The starting design is an antibody Fv against a YdhG-like domain-containing protein from Bacteroidota. Its CDR-L1 lies across the target's strands, while CDR-H2, CDR-H3 and CDR-L3 mainly meet the surrounding loops.

Target sequence: MSSKKVDEFLEKLEHPLKEEMMALRDTIMKVHSEITEDVKWGGPSFYYKGDIATFSLRVKDTLTLVFHQAEGLTSGSVLEPASKGKAYAKFKSLDEVEAKSKELQAVIKQWIQLRDKS

Starting design: VH: QVQLVESGGGVVRPGRSLRLSCAASGFTIKDYNMNWVRQAPGKGLEWVAYISSYKSPTYYRDSVKGRFTISRDDSKNTLYLQMNSLRTEDTAVYYCARDSLGLTEDGNEVVLMPVWGLGTTVTVSS VL: DIVMTQSPLSLSVTPGEPASISCRSSQSLFDVYDDNNLDWYLQKPGHSPQLLIYLASSRYSGVPDRFSGSGSGTEYTLKISRVEAEDVGVYYCMQALRLRRTFGQGTKLEIK

Co-folded model of the target and the binder:
Amino acid sequence: MSSKKVDEFLEKLEHPLKEEMMALRDTIMKVHSEITEDVKWGGPSFYYKGDIATFSLRVKDTLTLVFHQAEGLTSGSVLEPASKGKAYAKFKSLDEVEAKSKELQAVIKQWIQLRDKS
Amino acid sequence: QVQLVESGGGVVRPGRSLRLSCAASGFTIKDYNMNWVRQAPGKGLEWVAYISSYKSPTYYRDSVKGRFTISRDDSKNTLYLQMNSLRTEDTAVYYCARDSLGLTEDGNEVVLMPVWGLGTTVTVSS
Amino acid sequence: DIVMTQSPLSLSVTPGEPASISCRSSQSLFDVYDDNNLDWYLQKPGHSPQLLIYLASSRYSGVPDRFSGSGSGTEYTLKISRVEAEDVGVYYCMQALRLRRTFGQGTKLEIK
Repeated sequence: MSSKKVDEFLEKLEHPLKEEMMALRDTIMKVHSEITEDVKWGGPSFYYKGDIATFSLRVKDTLTLVFHQAEGLTSGSVLEPASKGKAYAKFKSLDEVEAKSKELQAVIKQWIQLRDKS
Repeated sequence: QVQLVESGGGVVRPGRSLRLSCAASGFTIKDYNMNWVRQAPGKGLEWVAYISSYKSPTYYRDSVKGRFTISRDDSKNTLYLQMNSLRTEDTAVYYCARDSLGLTEDGNEVVLMPVWGLGTTVTVSS
Repeated sequence: DIVMTQSPLSLSVTPGEPASISCRSSQSLFDVYDDNNLDWYLQKPGHSPQLLIYLASSRYSGVPDRFSGSGSGTEYTLKISRVEAEDVGVYYCMQALRLRRTFGQGTKLEIK
């Protein structure tokens, strides 16, 4: 899956929280060298031995990162449980991205640990 | 009751300017993402411009970029469209429209565009 | 831009009979919530557009249940089970996947 595809998508993207999205992309991609990215479901999507999470672009004043399979992820307050086994991480500003970055990375590390054991 | 009323339309020659206003009542305009949508005579709907409630970035269809400016005056609860260098192909009824948040059955937020103004007519002809 | 293509562009229907309008998008409108970001509007003669259907199949408040929407991905349909005289106007599909909305060309519905 191609960082070039995500770069091209972001270059053309019209979204008020684009700067926040780019900061989160960097935060996620730094967790592990084998995390890959693509554009799926209308947004940037992250993968490590399964689909981790995808950005939603639907709501323009809140940036939502949708975790596809949240079973077994037990990270503090950064994840909001959702239906069908999903969970959301929501961000409204660069300040929130910074404030939640360590907890978000812990969630990604937990995902990696779970996927490495199976 | 929520209402949008456009004004400022008229007949102008190519190359001239007009400023459209959209007066909002029943809600506070600064809290909502706002759109301009136009409809040429006998033609379909065409999105024109958008202003976000978050930090007020603006977005435009390519054919009007650089010529049109969307803005708002929160103290007057009014949205504006400044239209410069008008062309005959800009002839249309112009609507302002408000984004609204709804909820899905799953409790997720969805953006709808249910609130439209009455429209104001702009005619650009020589 | 996401191009929206409607068919037919015009249809004439006897009152009480069904009507069906198709809409195709140039790319998938399916998102990470498993929703299809396709809305339908009706513009009655002399009026501004009114929202009928959102997320492909959800009726907006106050819309009669004779209107239904279906479809996924790139292909969508609006159905009117029994056309009434008040349903006359132009129907538009609109993609709402992106901030930059785009509309179909419109389908004019007339009474025979």

All structures and changes in binding described here are predictions, not measurements. Antibody residues carry H: for the heavy chain or L: for the light chain, target residues have no prefix, and numbering is sequential along each chain.

At the outset, L:Val32 and L:Tyr33 rest on the strands around Ser56 and Val66. L:Asp31 and L:Asp35 form salt bridges with Arg58, as L:Asp34 does with Lys86 and L:Arg100 with Glu14. CDR-H2 covers Pro16 and Leu17. Each variant is built from, and compared with, the best design so far, called the working design.

What happens with L:Asn37Asp and L:Arg98Asn, given that the original asparagine grazes Arg58 and the arginine hydrogen-bonds to the Gly42 backbone? Predicted affinity is far lower. No reliable bound structure emerges, so contacts cannot show which mutation is responsible.

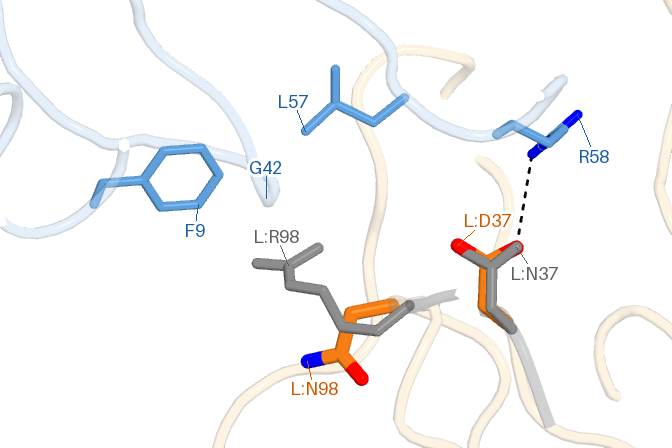
L:Asn37Asp and L:Arg98Asn are shown near Phe9, Gly42 and Arg58, with old side chains gray, new ones orange and target residues blue. The close-ups each come from a single predicted structure, whose polar contacts are dashed; a bond that most other predictions lack is treated as absent in the text.

H:Asp106 lies at the edge of Ser83 and Lys84, L:Asp31 pairs with Arg58, and L:Leu55 brushes that same arginine. How does a variant with H:Asp106Tyr, L:Asp31Thr and L:Leu55Gln fare? It is predicted to bind much worse, and its placement is uncertain. Removing a negative charge beside Arg58 is a plausible cause, though it is not tested alone.

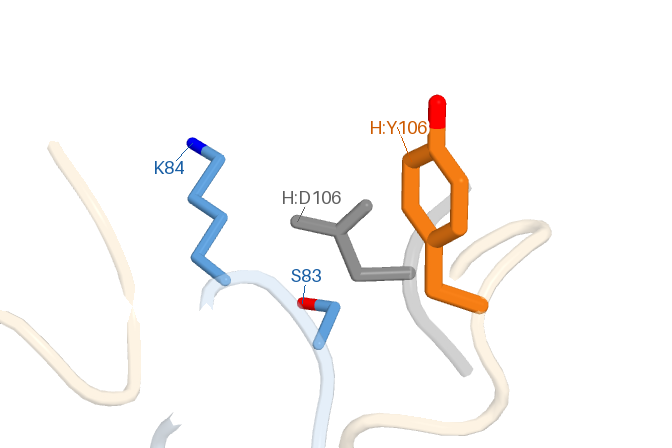
H:Asp106Tyr is overlaid on the earlier pose beside Ser83 and Lys84.

What follows from H:Val110Gln and L:Arg100Asn, which replace a valine skimming Arg58 and the arginine paired with Glu14? Predicted affinity is much lower, with no dependable pose to inspect. Neutral asparagine cannot form the salt bridge to Glu14, which may contribute.

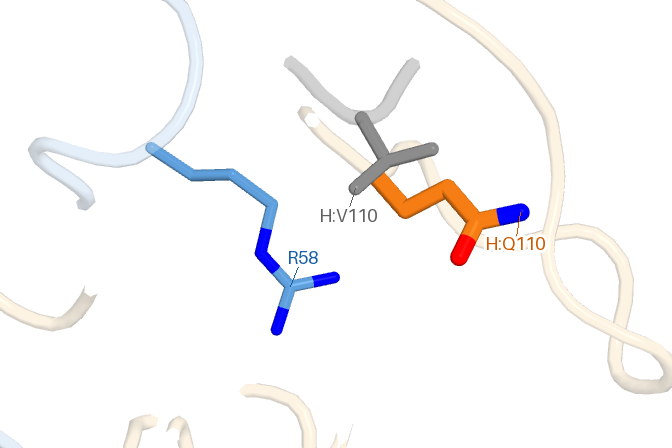
H:Val110Gln appears next to Arg58.

H:Tyr59 rests against Glu14, H:Val111 meets Val59, and L:Asp34 pairs with Lys86. What do H:Tyr59Lys, H:Val111Tyr and L:Asp34Trp do together? The variant is predicted to bind far worse. How it would sit is unresolved, so the lost negative charge and the added bulk remain only suspects.

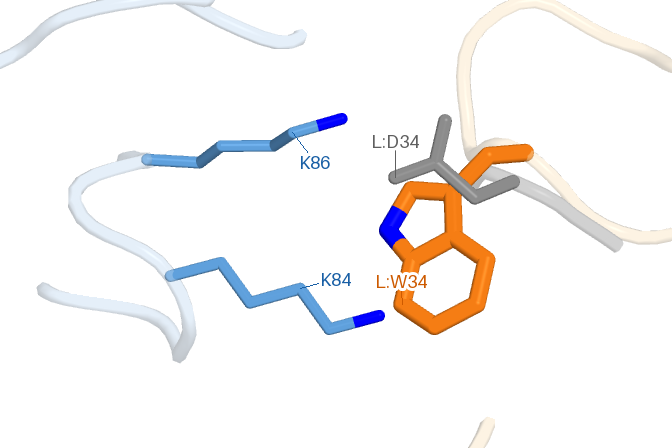
L:Asp34Trp is superimposed on the earlier pose near Lys84 and Lys86.

L:Tyr33 hydrogen-bonds to Ser56 and nestles against it, Arg58, Val66 and Tyr88. What if L:Tyr33Phe is combined with L:Leu55Lys, at the fringe of Arg58, and L:Arg98Asn, at the Gly42 contact? Predicted affinity is far lower, and the starting design remains the working design. Phenylalanine lacks the hydrogen-bonding hydroxyl and lysine could repel Arg58, but there is no trustworthy structure to check either idea.

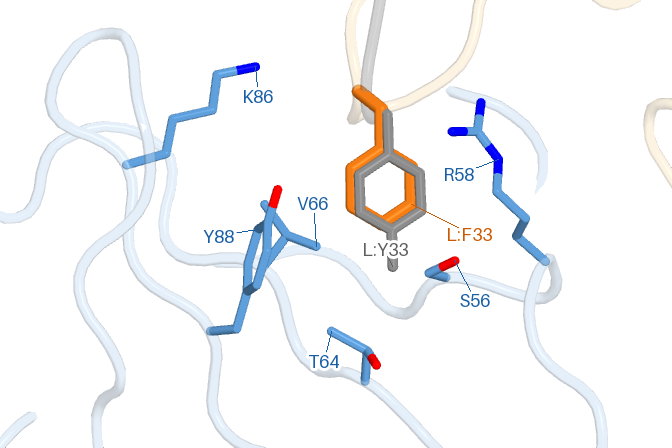
L:Tyr33Phe is drawn among Ser56, Arg58, Val66 and Tyr88.

H:Lys55 only just reaches Glu20, on a target helix. What does H:Lys55Arg change? Predicted affinity is higher, and this variant becomes the working design. The arginine forms a salt bridge with Glu20, probably helped by its longer reach and broad charged tip. Nearby, H:Tyr54 gains contact with Asp61, while it and H:Ser52 ease off Pro16.

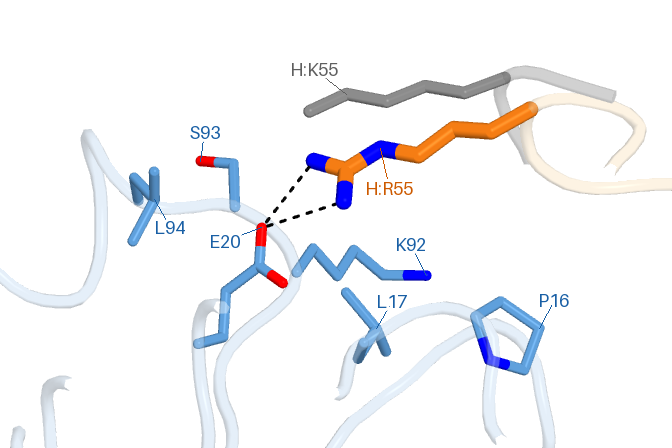
H:Lys55Arg is shown with Pro16, Leu17, Glu20 and Lys92.

How does L:Arg100Ser fare alone, replacing the partner of Glu14? It is predicted to bind much worse. Serine hardly reaches the glutamate, and although H:Lys65 now pairs with Glu14, that apparently cannot substitute for the original salt bridge.

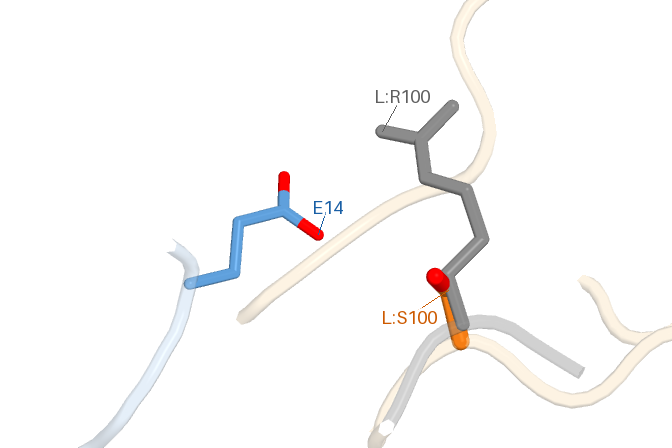
L:Arg100Ser appears beside Glu14.

What if L:Arg100Ser comes with H:Arg55Lys, changing the partners of both Glu14 and Glu20? Predicted affinity is again far lower. The lysine keeps a salt bridge with Glu20 here, and L:Arg98 settles against Phe9, but serine makes only glancing contact with Glu14. Given the previous variant, that loss is the likelier cause.

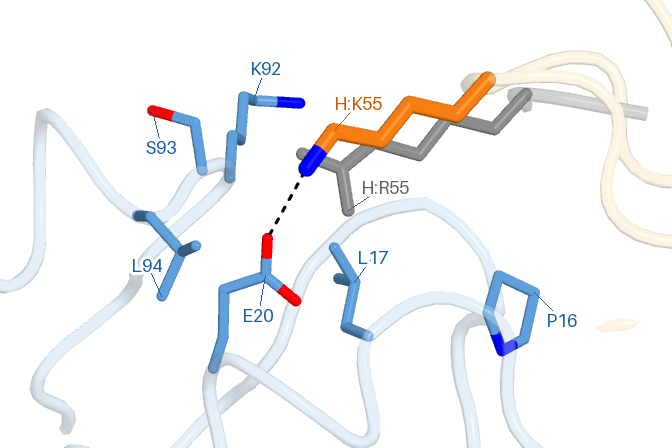
H:Arg55Lys is drawn near Pro16, Leu17, Glu20 and Lys92.

H:Thr104 grazes Arg58, and H:Asn108 hydrogen-bonds to Tyr88. What comes of H:Thr104Asp with H:Asn108Phe? The variant is predicted to bind better, and both mutations enter the working design. The phenylalanine lies against Ala82, Ser83 and Tyr88, while the aspartate still only grazes Arg58. Elsewhere, H:Asp106 engages Ser83 and Lys84 and H:Arg55 bonds to the Lys92 backbone, though the light chain gives up some packing. Burial of the ring or attraction between aspartate and Arg58 could explain the gain, but their effects cannot be separated.

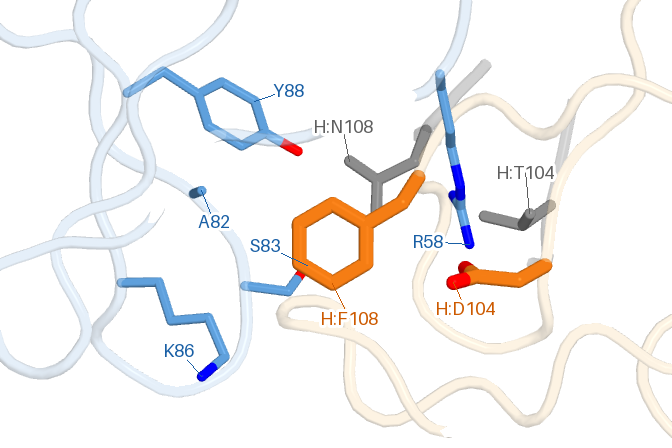
H:Thr104Asp and H:Asn108Phe are shown with Arg58, Ala82, Ser83 and Tyr88.

H:Arg55 now holds Glu20 and the Lys92 backbone, while L:Tyr33 still spans Ser56, Arg58, Val66 and Tyr88. What is the effect of H:Arg55Lys with L:Tyr33Leu? Predicted affinity is much lower. Lysine keeps Glu20 but releases Lys92. Leucine touches Ser56 and Tyr88 but loses the hydrogen bond and the contacts with Arg58 and Val66. Both replacements seem to cover their sites less fully.

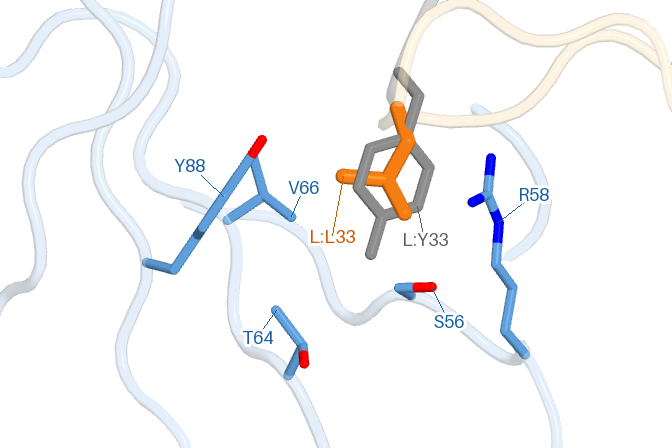
L:Tyr33Leu appears among Ser56, Arg58, Val66 and Tyr88.

H:Tyr54 leans on Leu17 and Asp61 and hydrogen-bonds to the Lys92 backbone. How does H:Tyr54Ile compare? This variant is predicted to bind far worse. Isoleucine contacts Pro16, Leu17 and Asp61, but the antibody shifts. H:Asp104 gains a salt bridge with Arg58, while the bonds to Lys92, the pairing of H:Glu109 with Lys60 and the backbone bond from L:Val32 to Trp41 disappear. In this background, tyrosine seems to steady the pose.

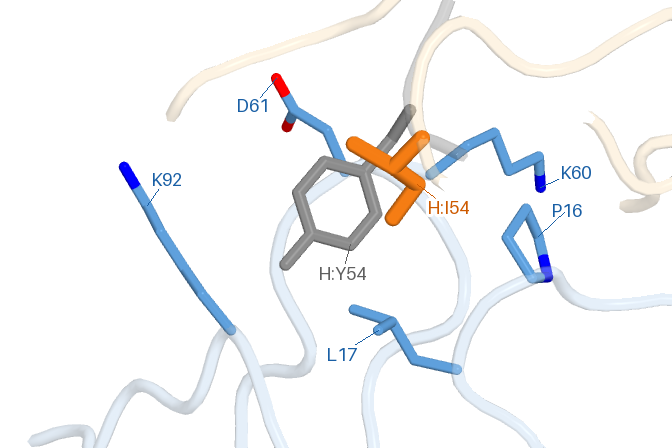
H:Tyr54Ile is drawn with Pro16, Leu17, Asp61 and Lys92.

And if H:Tyr54Ile, at that same site, is joined by L:Leu97Met, where leucine rests on Gly42? Predicted affinity is much lower here too. Isoleucine retains only Asp61, and methionine merely brushes Trp41 and Gly42. The pose moves and the same bonds break, suggesting a shared cause.

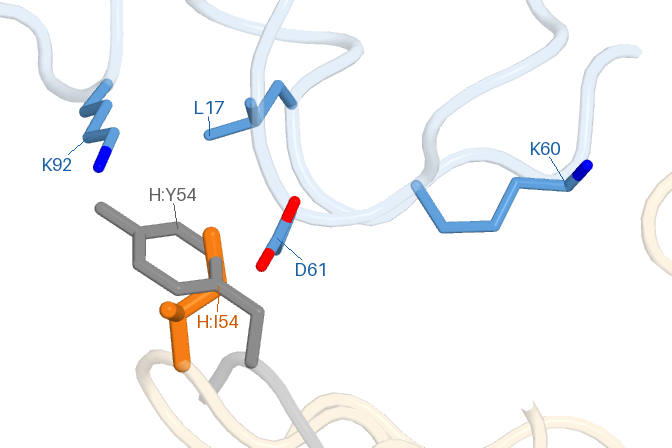
H:Tyr54Ile is shown near Leu17, Lys60, Asp61 and Lys92.

What about L:Asp31Trp and L:Arg98Val, replacing a salt-bridge partner of Arg58 and an arginine lying against Phe9? The variant is predicted to bind far worse and cannot be placed reliably. A bulky neutral ring may be a poor exchange for the aspartate, although neither mutation is isolated.

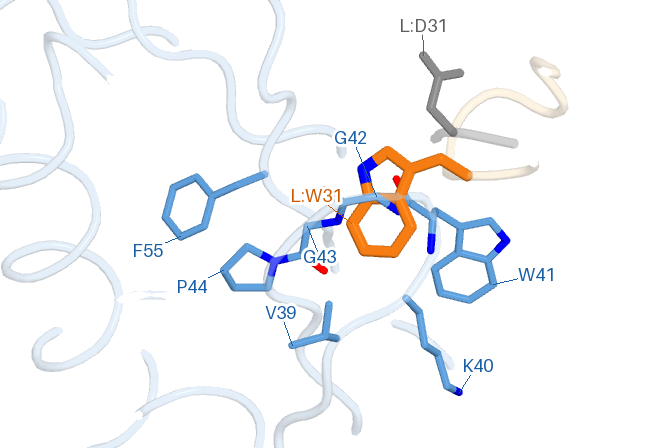
L:Asp31Trp is overlaid on the earlier pose near Trp41, Gly42 and Phe55.

H:Tyr54 touches Leu17, Asp61 and Lys92; H:Phe108 covers Ala82, Ser83 and Tyr88; and L:Tyr33 occupies the patch around Ser56. What results from H:Tyr54Ile, H:Phe108Asn and L:Tyr33Trp together? Predicted affinity is higher, and all three pass into the working design. Tryptophan keeps the tyrosine's contacts, including the Ser56 hydrogen bond, and adds Thr64. Isoleucine meets Leu17 and Asp61, asparagine only skims Arg58 and Tyr88, and H:Asp104 pairs with Arg58, while some contacts with Ser83 and Lys84 lapse. Since H:Tyr54Ile alone is unfavorable and the asparagine gives up packing, the larger ring with its hydrogen-bonding NH is the likeliest contributor, but no variant tests it alone.

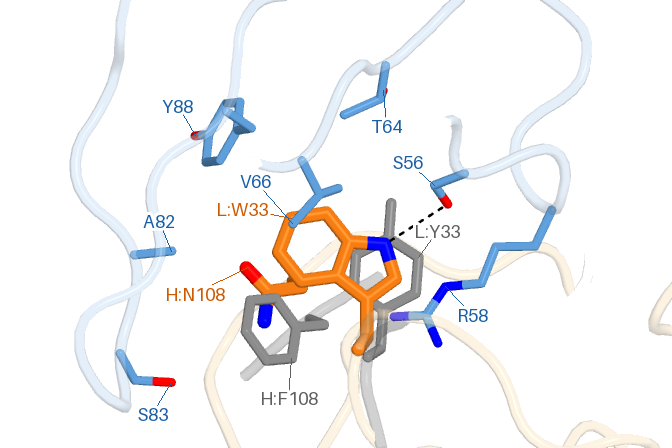
L:Tyr33Trp and H:Phe108Asn appear with Ser56, Arg58, Thr64, Val66 and Tyr88.

L:Leu99 sits loosely beside Glu14, His15, Pro16 and Lys60. What does L:Leu99Tyr do there? It is predicted to bind much worse, even though the tyrosine packs against His15 and Pro16. The contacts do not explain this result.

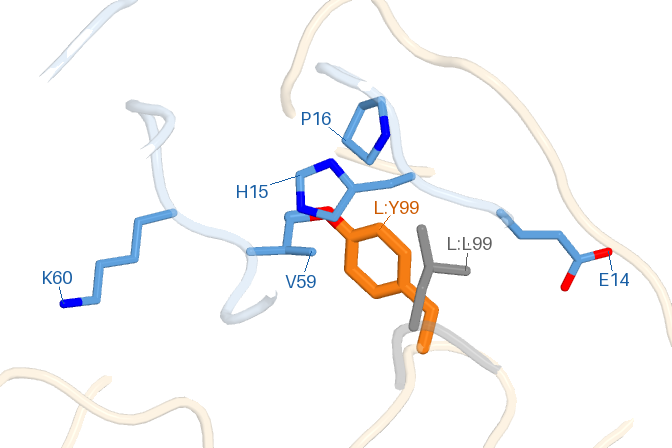
L:Leu99Tyr is drawn beside Glu14, His15, Pro16 and Lys60.

L:Val32 fits against Thr54, Ser56 and Val66, and its backbone bonds to that of Trp41. How does L:Val32Met fare? Predicted affinity is far lower. Methionine keeps the packing and extends it to Trp41 and Phe55, but its backbone now bonds to Lys86 instead. The longer, more flexible side chain may displace the loop.

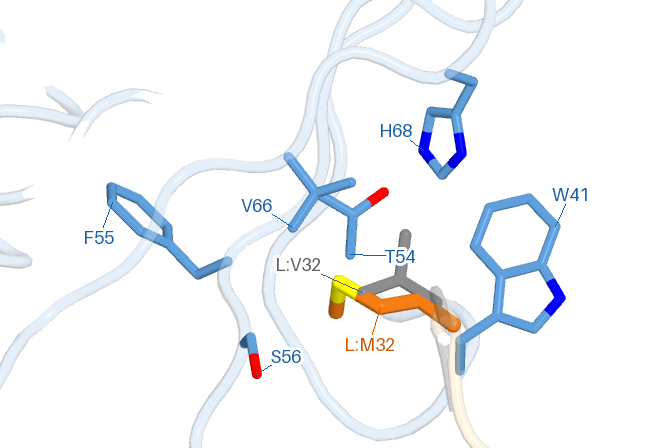
L:Val32Met is shown among Trp41, Thr54, Phe55, Ser56 and Val66.

H:Pro57 rests on Pro16, H:Val110 on Arg58, and L:Trp33 on the patch around Ser56. What happens with H:Pro57Val, H:Val110Glu and L:Trp33Ala? The combination is predicted to bind far worse. The new valine finds no stable contact, while the glutamate meets Lys60 and bonds to Arg58 through its backbone. Alanine scarcely reaches the strands, and heavy-chain salt bridges to Arg58 and Lys84 break, though H:Arg55 gains one with Glu19. Losing the ring probably matters, but the other mutations may share the blame.

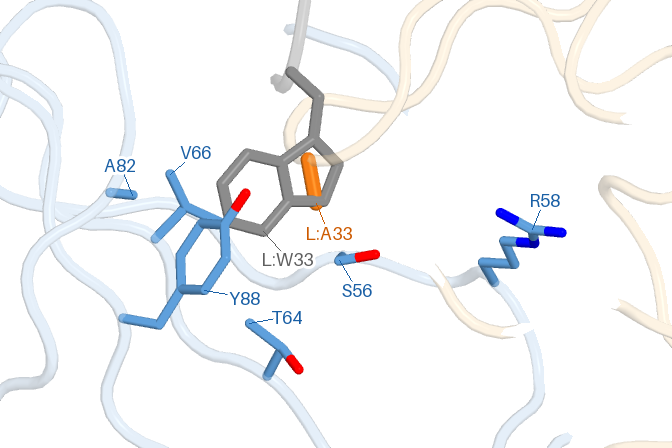
L:Trp33Ala appears with Ser56, Arg58, Thr64, Val66 and Tyr88.

The best design overall carries H:Tyr54Ile, H:Lys55Arg, H:Thr104Asp and L:Tyr33Trp, and its predicted affinity is far higher than that of the start.

Final design: VH: QVQLVESGGGVVRPGRSLRLSCAASGFTIKDYNMNWVRQAPGKGLEWVAYISSIRSPTYYRDSVKGRFTISRDDSKNTLYLQMNSLRTEDTAVYYCARDSLGLDEDGNEVVLMPVWGLGTTVTVSS VL: DIVMTQSPLSLSVTPGEPASISCRSSQSLFDVWDDNNLDWYLQKPGHSPQLLIYLASSRYSGVPDRFSGSGSGTEYTLKISRVEAEDVGVYYCMQALRLRRTFGQGTKLEIK

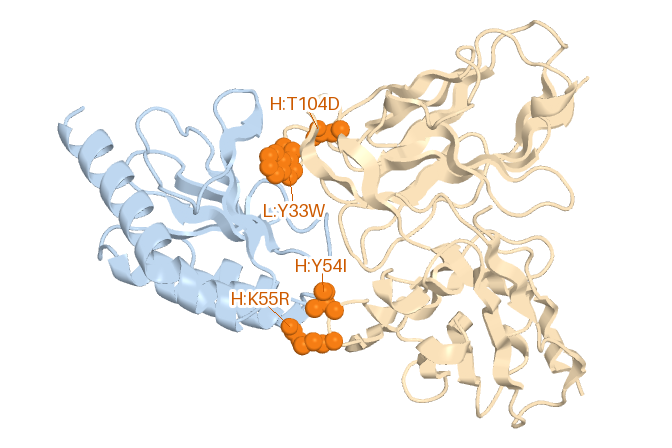
The whole final complex shows the target in pale blue and the antibody in pale orange, with side chains that differ from the start as orange spheres.

Against this target, the predictions favor a large, hydrogen-bonding aromatic such as L:Trp33 over Ser56, Thr64, Val66 and Tyr88, with compact L:Val32 beside it. They also favor long, positive side chains facing the glutamates: H:Arg55 for Glu20 and L:Arg100 for Glu14, each supported by a single mutation. The best design surrounds Arg58 with L:Asp31, L:Asp35 and H:Asp104 and meets Lys86 with L:Asp34, though the value of each acid alone is untested.

The predictions argue against shortening L:Arg100, enlarging L:Val32 or L:Leu99 and, less directly, removing the CDR-L1 acids or the ring at L:Trp33. H:Ile54 is favored only in combination with the mutations that accompany it. Added contact alone does not ensure higher predicted affinity, which seems to depend more on matching charge and size to each site.